# Fitting a helical minibinder to an Aha1-like domain

The binder covers a surface made of several loops and a short stretch of helix, where aromatic rings, prolines and aliphatic side chains lie among a few charges. This surface belongs to an Activator of Hsp90 ATPase homologue 1/2-like C-terminal domain-containing protein.

Target: MDLAKFRPATVYTIYIAASPEKVWQALTSAEFSRQYFFGFAVEADLRAGGAFIVRAPDGSEHIGGQVIVCEPPQRLTITWDVNWPGLVDALGRTLVTYEIEAAGDAVRLTMTEAHERPLSDDILSGGRAGWPAILSSLKSLLETGKPLAVKMAPPTRMLAALKAIGIKVP

Starting binder, 74 residues in three helices: SLREEVEETEKELEEKGDKMSEDELFFYFYKLIEYIIAILNNLPEEEKEGQIKKYKKNIEEDFELYEKLKKEKQ

All structures and effects on binding are computed, so they are plausible estimates and not measurements. Each step alters the best design so far, called the reference, and is compared with it.

## Step 1: Leu2→Phe, Glu22→Gln

Leu2→Phe with Glu22→Gln gives a predicted loss. In the reference, Leu2 touches target Gly86 and Glu22 forms a salt bridge with target Lys151. Neutral glutamine cannot keep that charge pair, but the variant cannot be placed reliably on the target, so the cause is uncertain.

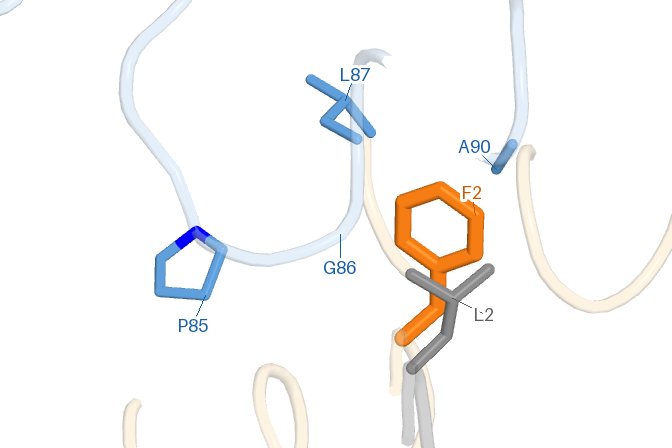
Leu2→Phe, with the old side chain gray, the new one orange, and target Pro85, Gly86 and Ala90 blue. The close-ups each come from a single predicted structure, whose polar contacts are dashed; the description keeps to bonds found in a majority of the models.

## Step 2: Lys31→Phe, Tyr66→Asp

With Lys31→Phe and Tyr66→Asp, the modelled interface deteriorates. Lys31 originally lies against target Trp84, and Tyr66 against target Pro154. The variant has no dependable placement, and either change could be responsible.

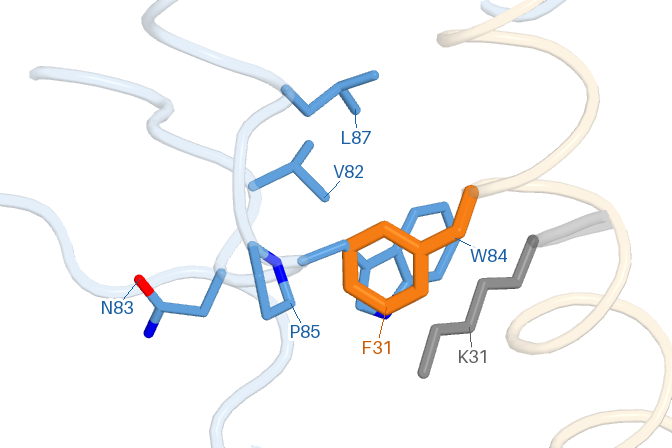
Lys31→Phe beside target Asn83, Trp84 and Pro85.

## Step 3: Phe27→Arg, Tyr30→Arg

The binder carrying Phe27→Arg and Tyr30→Arg is predicted to bind more weakly. Phe27 sits among target Phe40, Ala56, His62 and Trp84, while Tyr30 meets target Trp84 and hydrogen-bonds to Arg157. The new contacts are unresolved, but two flexible cations probably suit these largely aromatic surroundings poorly.

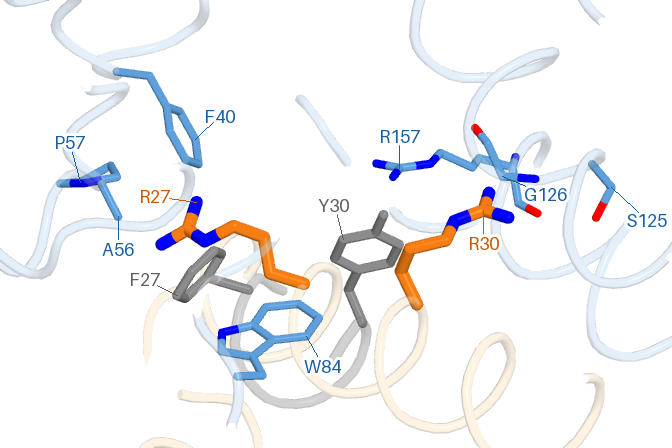
Phe27→Arg and Tyr30→Arg near target Phe40, Trp84 and Arg157.

## Step 4: Ile37→Val, Tyr66→Lys

A predicted loss follows Ile37→Val and Tyr66→Lys. Ile37 reaches target Asp122, Ile123, Ala161 and Ile165. Valine is a carbon shorter, and lysine offers target Pro154 no ring, so packing may suffer at both sites, although the variant's position is uncertain.

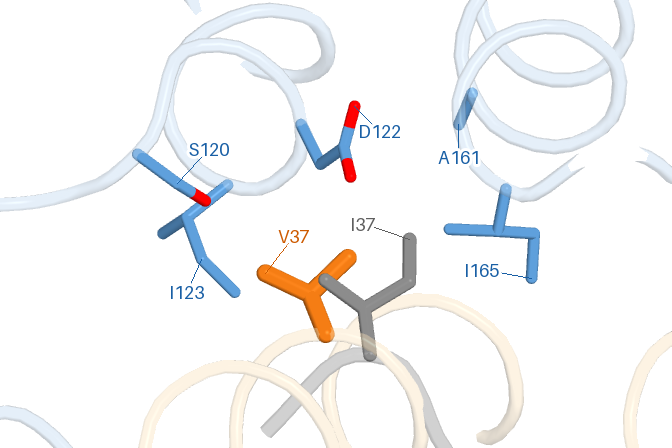
Ile37→Val among target Asp122, Ile123, Ala161 and Ile165.

## Step 5: Ile33→Arg

Ile33→Arg alone weakens predicted binding. Isoleucine rests against Leu162 on the target helix, and with arginine no convincing arrangement emerges. A charge presumably fits badly on this nonpolar patch.

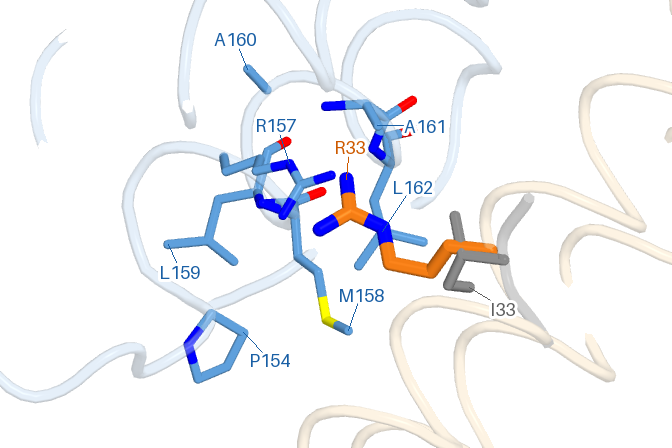
Ile33→Arg facing target Met158, Ala161 and Leu162.

## Step 6: Phe26→Trp, Phe27→His, Asn41→Leu, Glu60→Leu

Together, Phe26→Trp, Phe27→His, Asn41→Leu and Glu60→Leu bring a predicted loss. They enlarge the ring against target Met152 and Pro154, make the ring beside target Phe40 more polar, remove a hydrogen-bond partner of target Ser120, and delete a charge near target Ile167. Without a trustworthy complex, these effects cannot be separated.

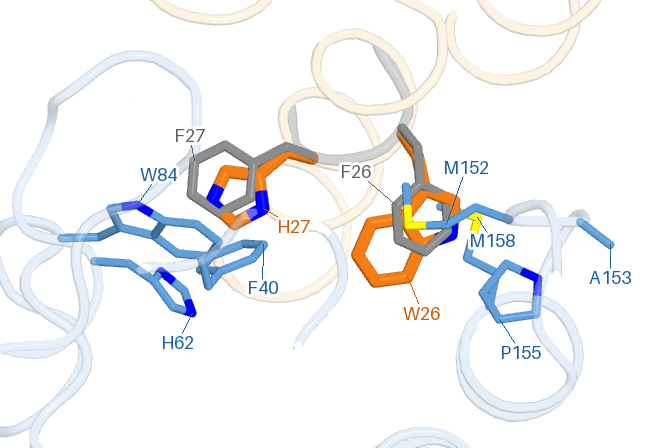
Phe27→His and Phe26→Trp with target Phe40, His62, Trp84 and Met152.

## Step 7: Ile59→Leu, Glu60→His

The modelled interface deteriorates with Ile59→Leu and Glu60→His. Ile59 contacts target Leu162 and Ile167, and Glu60 only grazes the latter. Altered branching or lost charge may matter, but the new geometry is too uncertain to tell.

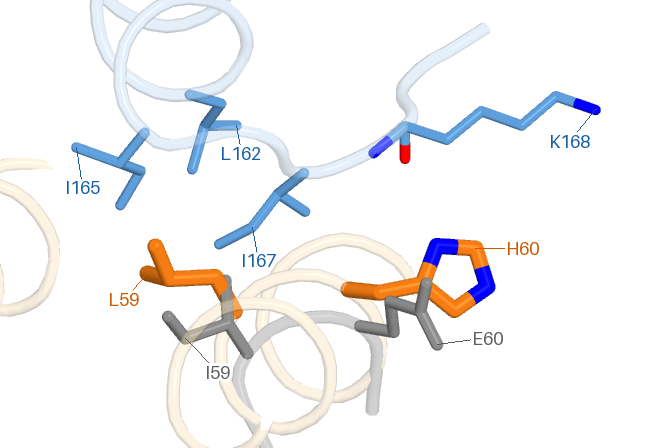
Ile59→Leu and Glu60→His near target Leu162, Ile167 and Lys168.

## Step 8: Phe26→Glu, Lys53→Ser

Phe26→Glu and Lys53→Ser leave predicted binding about the same. Glu26 keeps the contact with target Pro154 but not Met152, and binder Tyr66 also leaves that proline. Position 53 has no steady partner either way. The ring at 26 therefore seems dispensable.

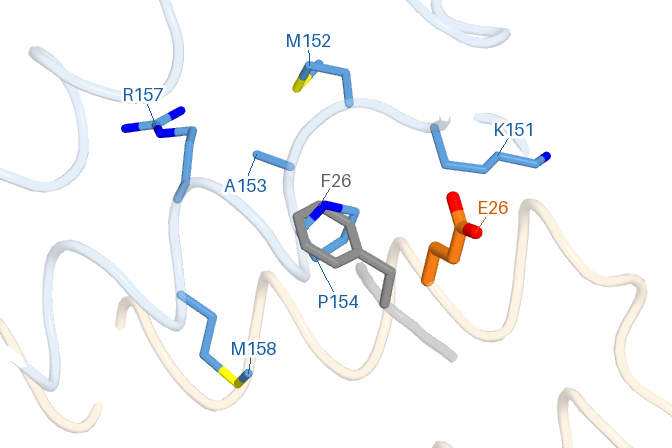
Phe26→Glu beside target Met152 and Pro154.

## Step 9: Phe29→Tyr, Lys56→Arg

Phe29→Tyr with Lys56→Arg makes little predicted difference. The ring at 29 moves from target Met158 to Pro154, and Arg56 hydrogen-bonds to the backbone of target Ile165 and Gly166, where lysine hardly made contact. Losses elsewhere, including binder Phe27 against target Ala56, may offset this. The starting design remains the reference.

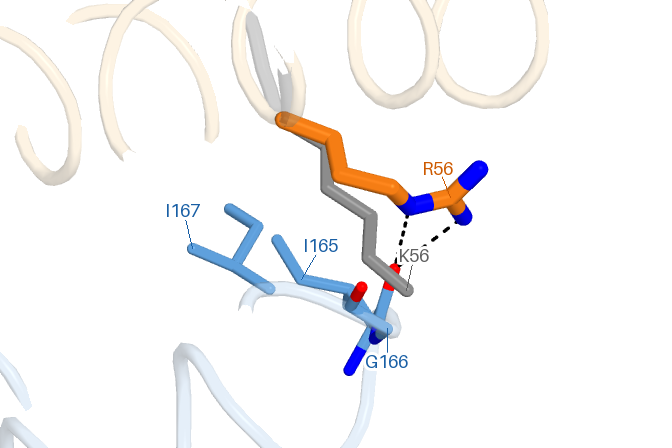
Lys56→Arg alongside target Ile165, Gly166 and Ile167.

## Step 10: Phe26→Tyr, Tyr30→Lys, Leu40→Tyr, Tyr66→Ile

Combining Phe26→Tyr, Tyr30→Lys, Leu40→Tyr and Tyr66→Ile produces a predicted loss. In the reference, positions 26 and 66 meet target Pro154, and Leu40 meets target Ile165. As in step 3, removing the Tyr30 ring from target Trp84 is a possible cause, but the variant's contacts are unresolved.

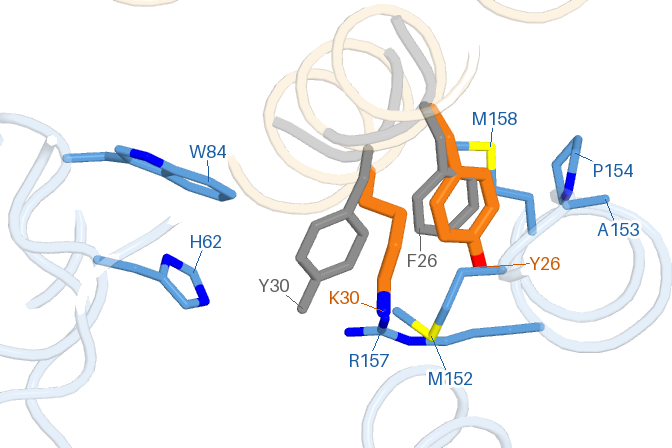
Phe26→Tyr and Tyr30→Lys near target Trp84, Pro154 and Arg157.

## Step 11: Phe27→Tyr, Lys31→Arg

Combining Phe27→Tyr and Lys31→Arg produces a predicted gain, and both changes enter the reference. Tyr27 keeps the old ring's neighbours, reaches target Asp58, and hydrogen-bonds to target His62 and Trp84. Arg31 lies against that tryptophan as lysine did. Adding polar contacts while preserving packing is a plausible explanation, though neither change is tested alone here.

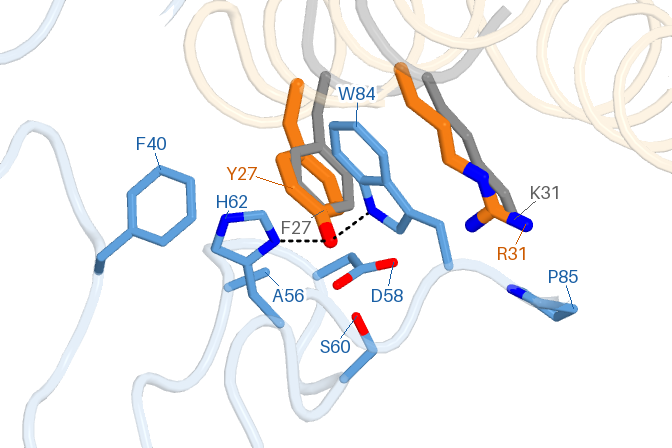
Phe27→Tyr and Lys31→Arg with target Phe40, Asp58, His62 and Trp84.

## Step 12: Tyr28→Lys, Glu34→Ser

With Tyr28→Lys and Glu34→Ser, the modelled interface improves, and the pair is kept. Lys28 replaces a hydrogen bond to target Asp58 with a salt bridge. The smaller Ser34 stays against target Trp84 but no longer reaches Met158.

The binder also shifts, bringing its Asp23 to target Phe38 and drawing its Tyr30 off target Trp84. Charge pairing, reduced crowding or the new seating could each contribute.

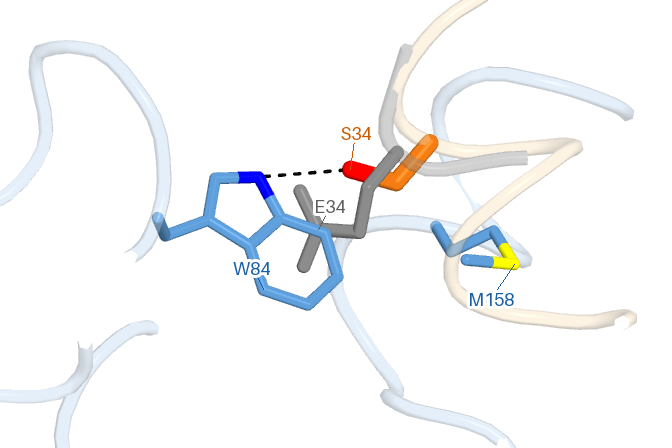
Glu34→Ser with target Trp84 and Met158.

## Step 13: Asp23→Asn, Phe26→Ser, Tyr35→Glu, Ala38→Glu

Asp23→Asn, Phe26→Ser, Tyr35→Glu and Ala38→Glu yield a large predicted gain and a new reference. Asn23, whose amide can donate a hydrogen bond, forms one with the backbone of target Phe38. Ser26 gives up most of the ring's contact with target Met152 through Pro154. Glu35 stays on target Pro85, while binder Glu38 reaches target Pro85 and Gly86, where alanine had no steady contact.

Binder Tyr27 now meets target Met152, and Tyr30 regains target Trp84, although binder Arg31 loses its links to target Asp58 and Ser60. Less bulk at 26 may let the tyrosines settle, but the credit belongs to the set.

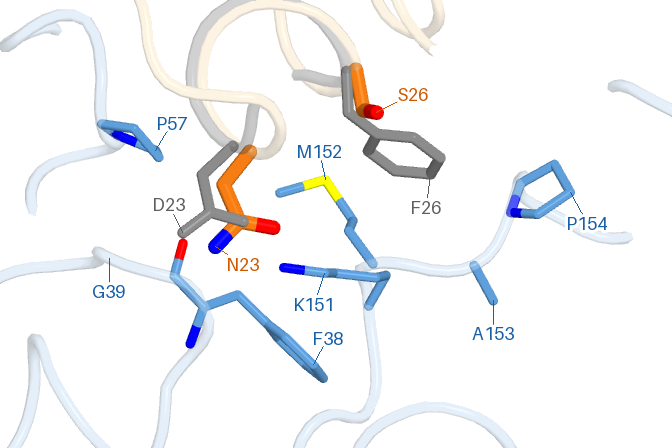
Asp23→Asn and Phe26→Ser near target Phe38, Pro57, Met152 and Pro154.

## Step 14: Tyr27→Phe

The reversal Tyr27→Phe leaves predicted binding essentially level, and the reference keeps tyrosine. Phenylalanine fills the same pocket without the hydrogen bond to target His62, while binder Asn23 switches backbone partners to target Val150 and Met152. In this setting, the ring appears to matter more than its hydroxyl.

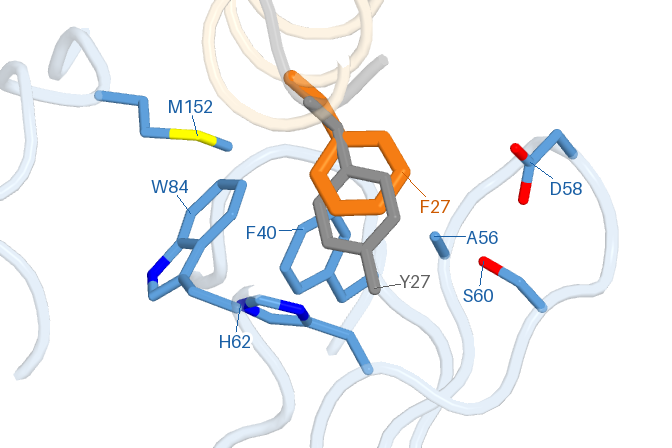
Tyr27→Phe among target Phe40, His62, Trp84 and Met152.

## Step 15: Ile52→Val, Glu67→Ile

Ile52→Val and Glu67→Ile are predicted to be roughly neutral and are not retained. Valine preserves the contact with target Ile165. Ile67 meets target Pro170 more fully than glutamate does, but extra packing at this edge seems to add little.

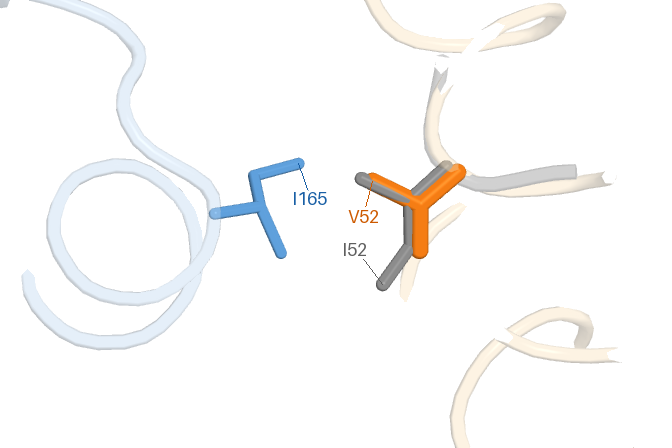
Ile52→Val beside target Ile165.

## Step 16: Lys16→Leu

The Lys16→Leu variant is predicted to bind more tightly and becomes the reference. Neither side chain at this first-helix position steadily touches the target, so direct contact does not explain the result. Elsewhere, binder Glu60 gains a hydrogen bond to the backbone of target Lys168, and Asn23 and Ser26 settle against target Pro57 and Met152. Leucine may subtly alter how the binder's helices pack.

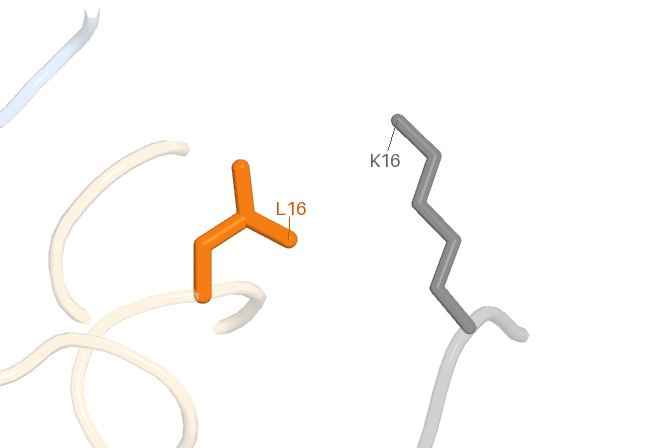
Lys16→Leu, with no target residue close enough to draw.

## Step 17: Tyr30→Gln, Ser34→Val, Glu35→Asp, Glu60→Trp

Tyr30→Gln, Ser34→Val, Glu35→Asp and Glu60→Trp cause a large predicted loss. Tyr30 spans target Trp84, Met152 through Pro155, and Met158, whereas glutamine retains only Pro155. Val34 cannot keep serine's hydrogen bond to target Trp84, the shorter Asp35 scarcely reaches target Pro85, and Trp60 trades the backbone bond at target Lys168 for contact with Pro170.

Binder Tyr27 also loses target Trp84 and Met152. The aromatic centre seems to loosen, though no single change can be blamed.

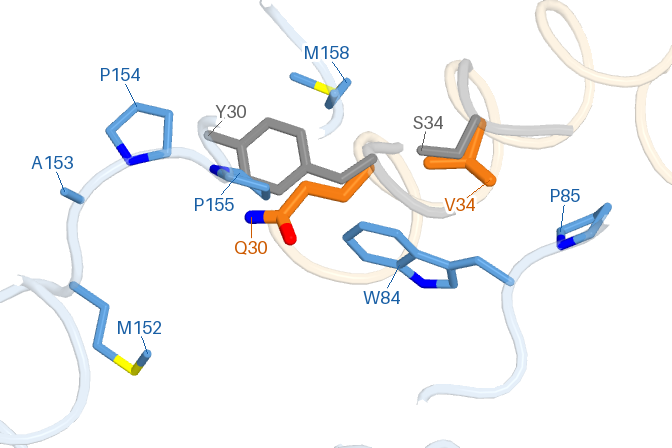
Tyr30→Gln and Ser34→Val with target Trp84, Pro85, Pro155 and Met158.

## Step 18: Asn23→Asp, Glu35→Leu

Predicted binding holds steady with Asn23→Asp and Glu35→Leu, so the reference stands. Asp23 exchanges the backbone bond at target Phe38 for a salt bridge with target Lys151, but binder Glu22 loses its own bridge to that lysine, suggesting an even trade. Leu35 touches target Pro85 as glutamate does.

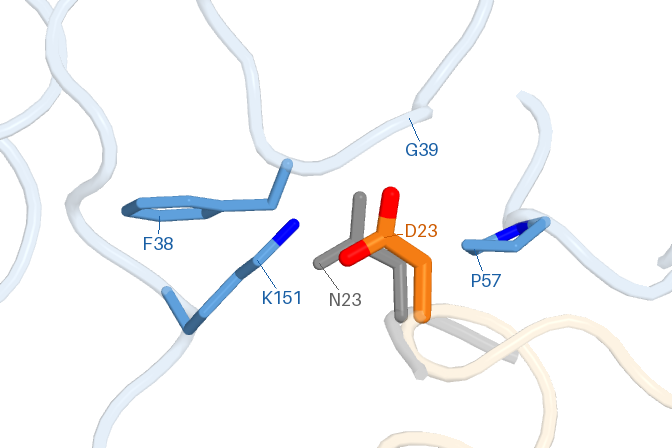
Asn23→Asp near target Phe38, Pro57 and Lys151.

## The resulting design

The best design is the reference from step 16, predicted to bind far more tightly than the start. It carries Lys16→Leu, Asp23→Asn, Phe26→Ser, Phe27→Tyr, Tyr28→Lys, Lys31→Arg, Glu34→Ser, Tyr35→Glu and Ala38→Glu.

Final binder: SLREEVEETEKELEELGDKMSENELSYKFYRLISEIIEILNNLPEEEKEGQIKKYKKNIEEDFELYEKLKKEKQ

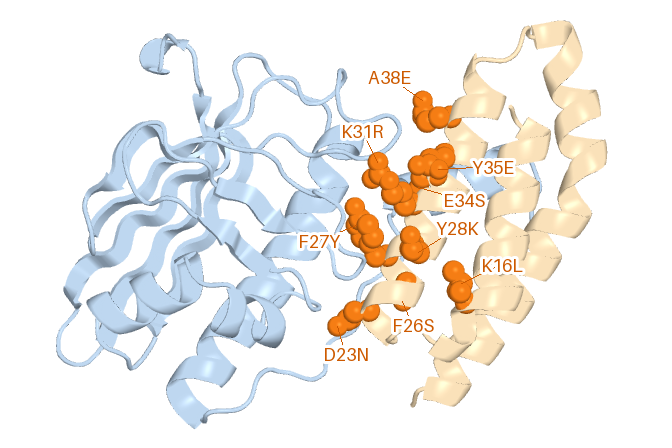
The final complex, with the target pale blue, the binder pale orange, and side chains that differ from the start as orange spheres.

## What this target wants from a binder

The predictions favor two aromatic anchors on the binder's second helix. Position 27 takes tyrosine or phenylalanine among target Phe40, His62 and Trp84, and Tyr30 bridges target Trp84 and the loop around Pro154. Nonpolar binder residues Ile33, Ile37, Ile59 and Phe63 cover the target patch formed by Met158, Leu162 and Ile167.

Around this core, the favored combinations have small residues at 26 and 34, arginine at 31, and glutamate at 38 beside target Pro85. Binder Glu22 and Lys28 pair with target Lys151 and Asp58, while Asn23 and Glu60 hydrogen-bond to target backbone. Position 35 appears to accept glutamate or leucine, and leucine at 16 is favored despite lying outside the interface.

The predictions argue against arginine at 33. Less certainly, because these changes come in groups, they also disfavor arginine or histidine at 27, replacing Glu60 or Tyr66, and exchanging the ring at 30 for a flexible polar side chain.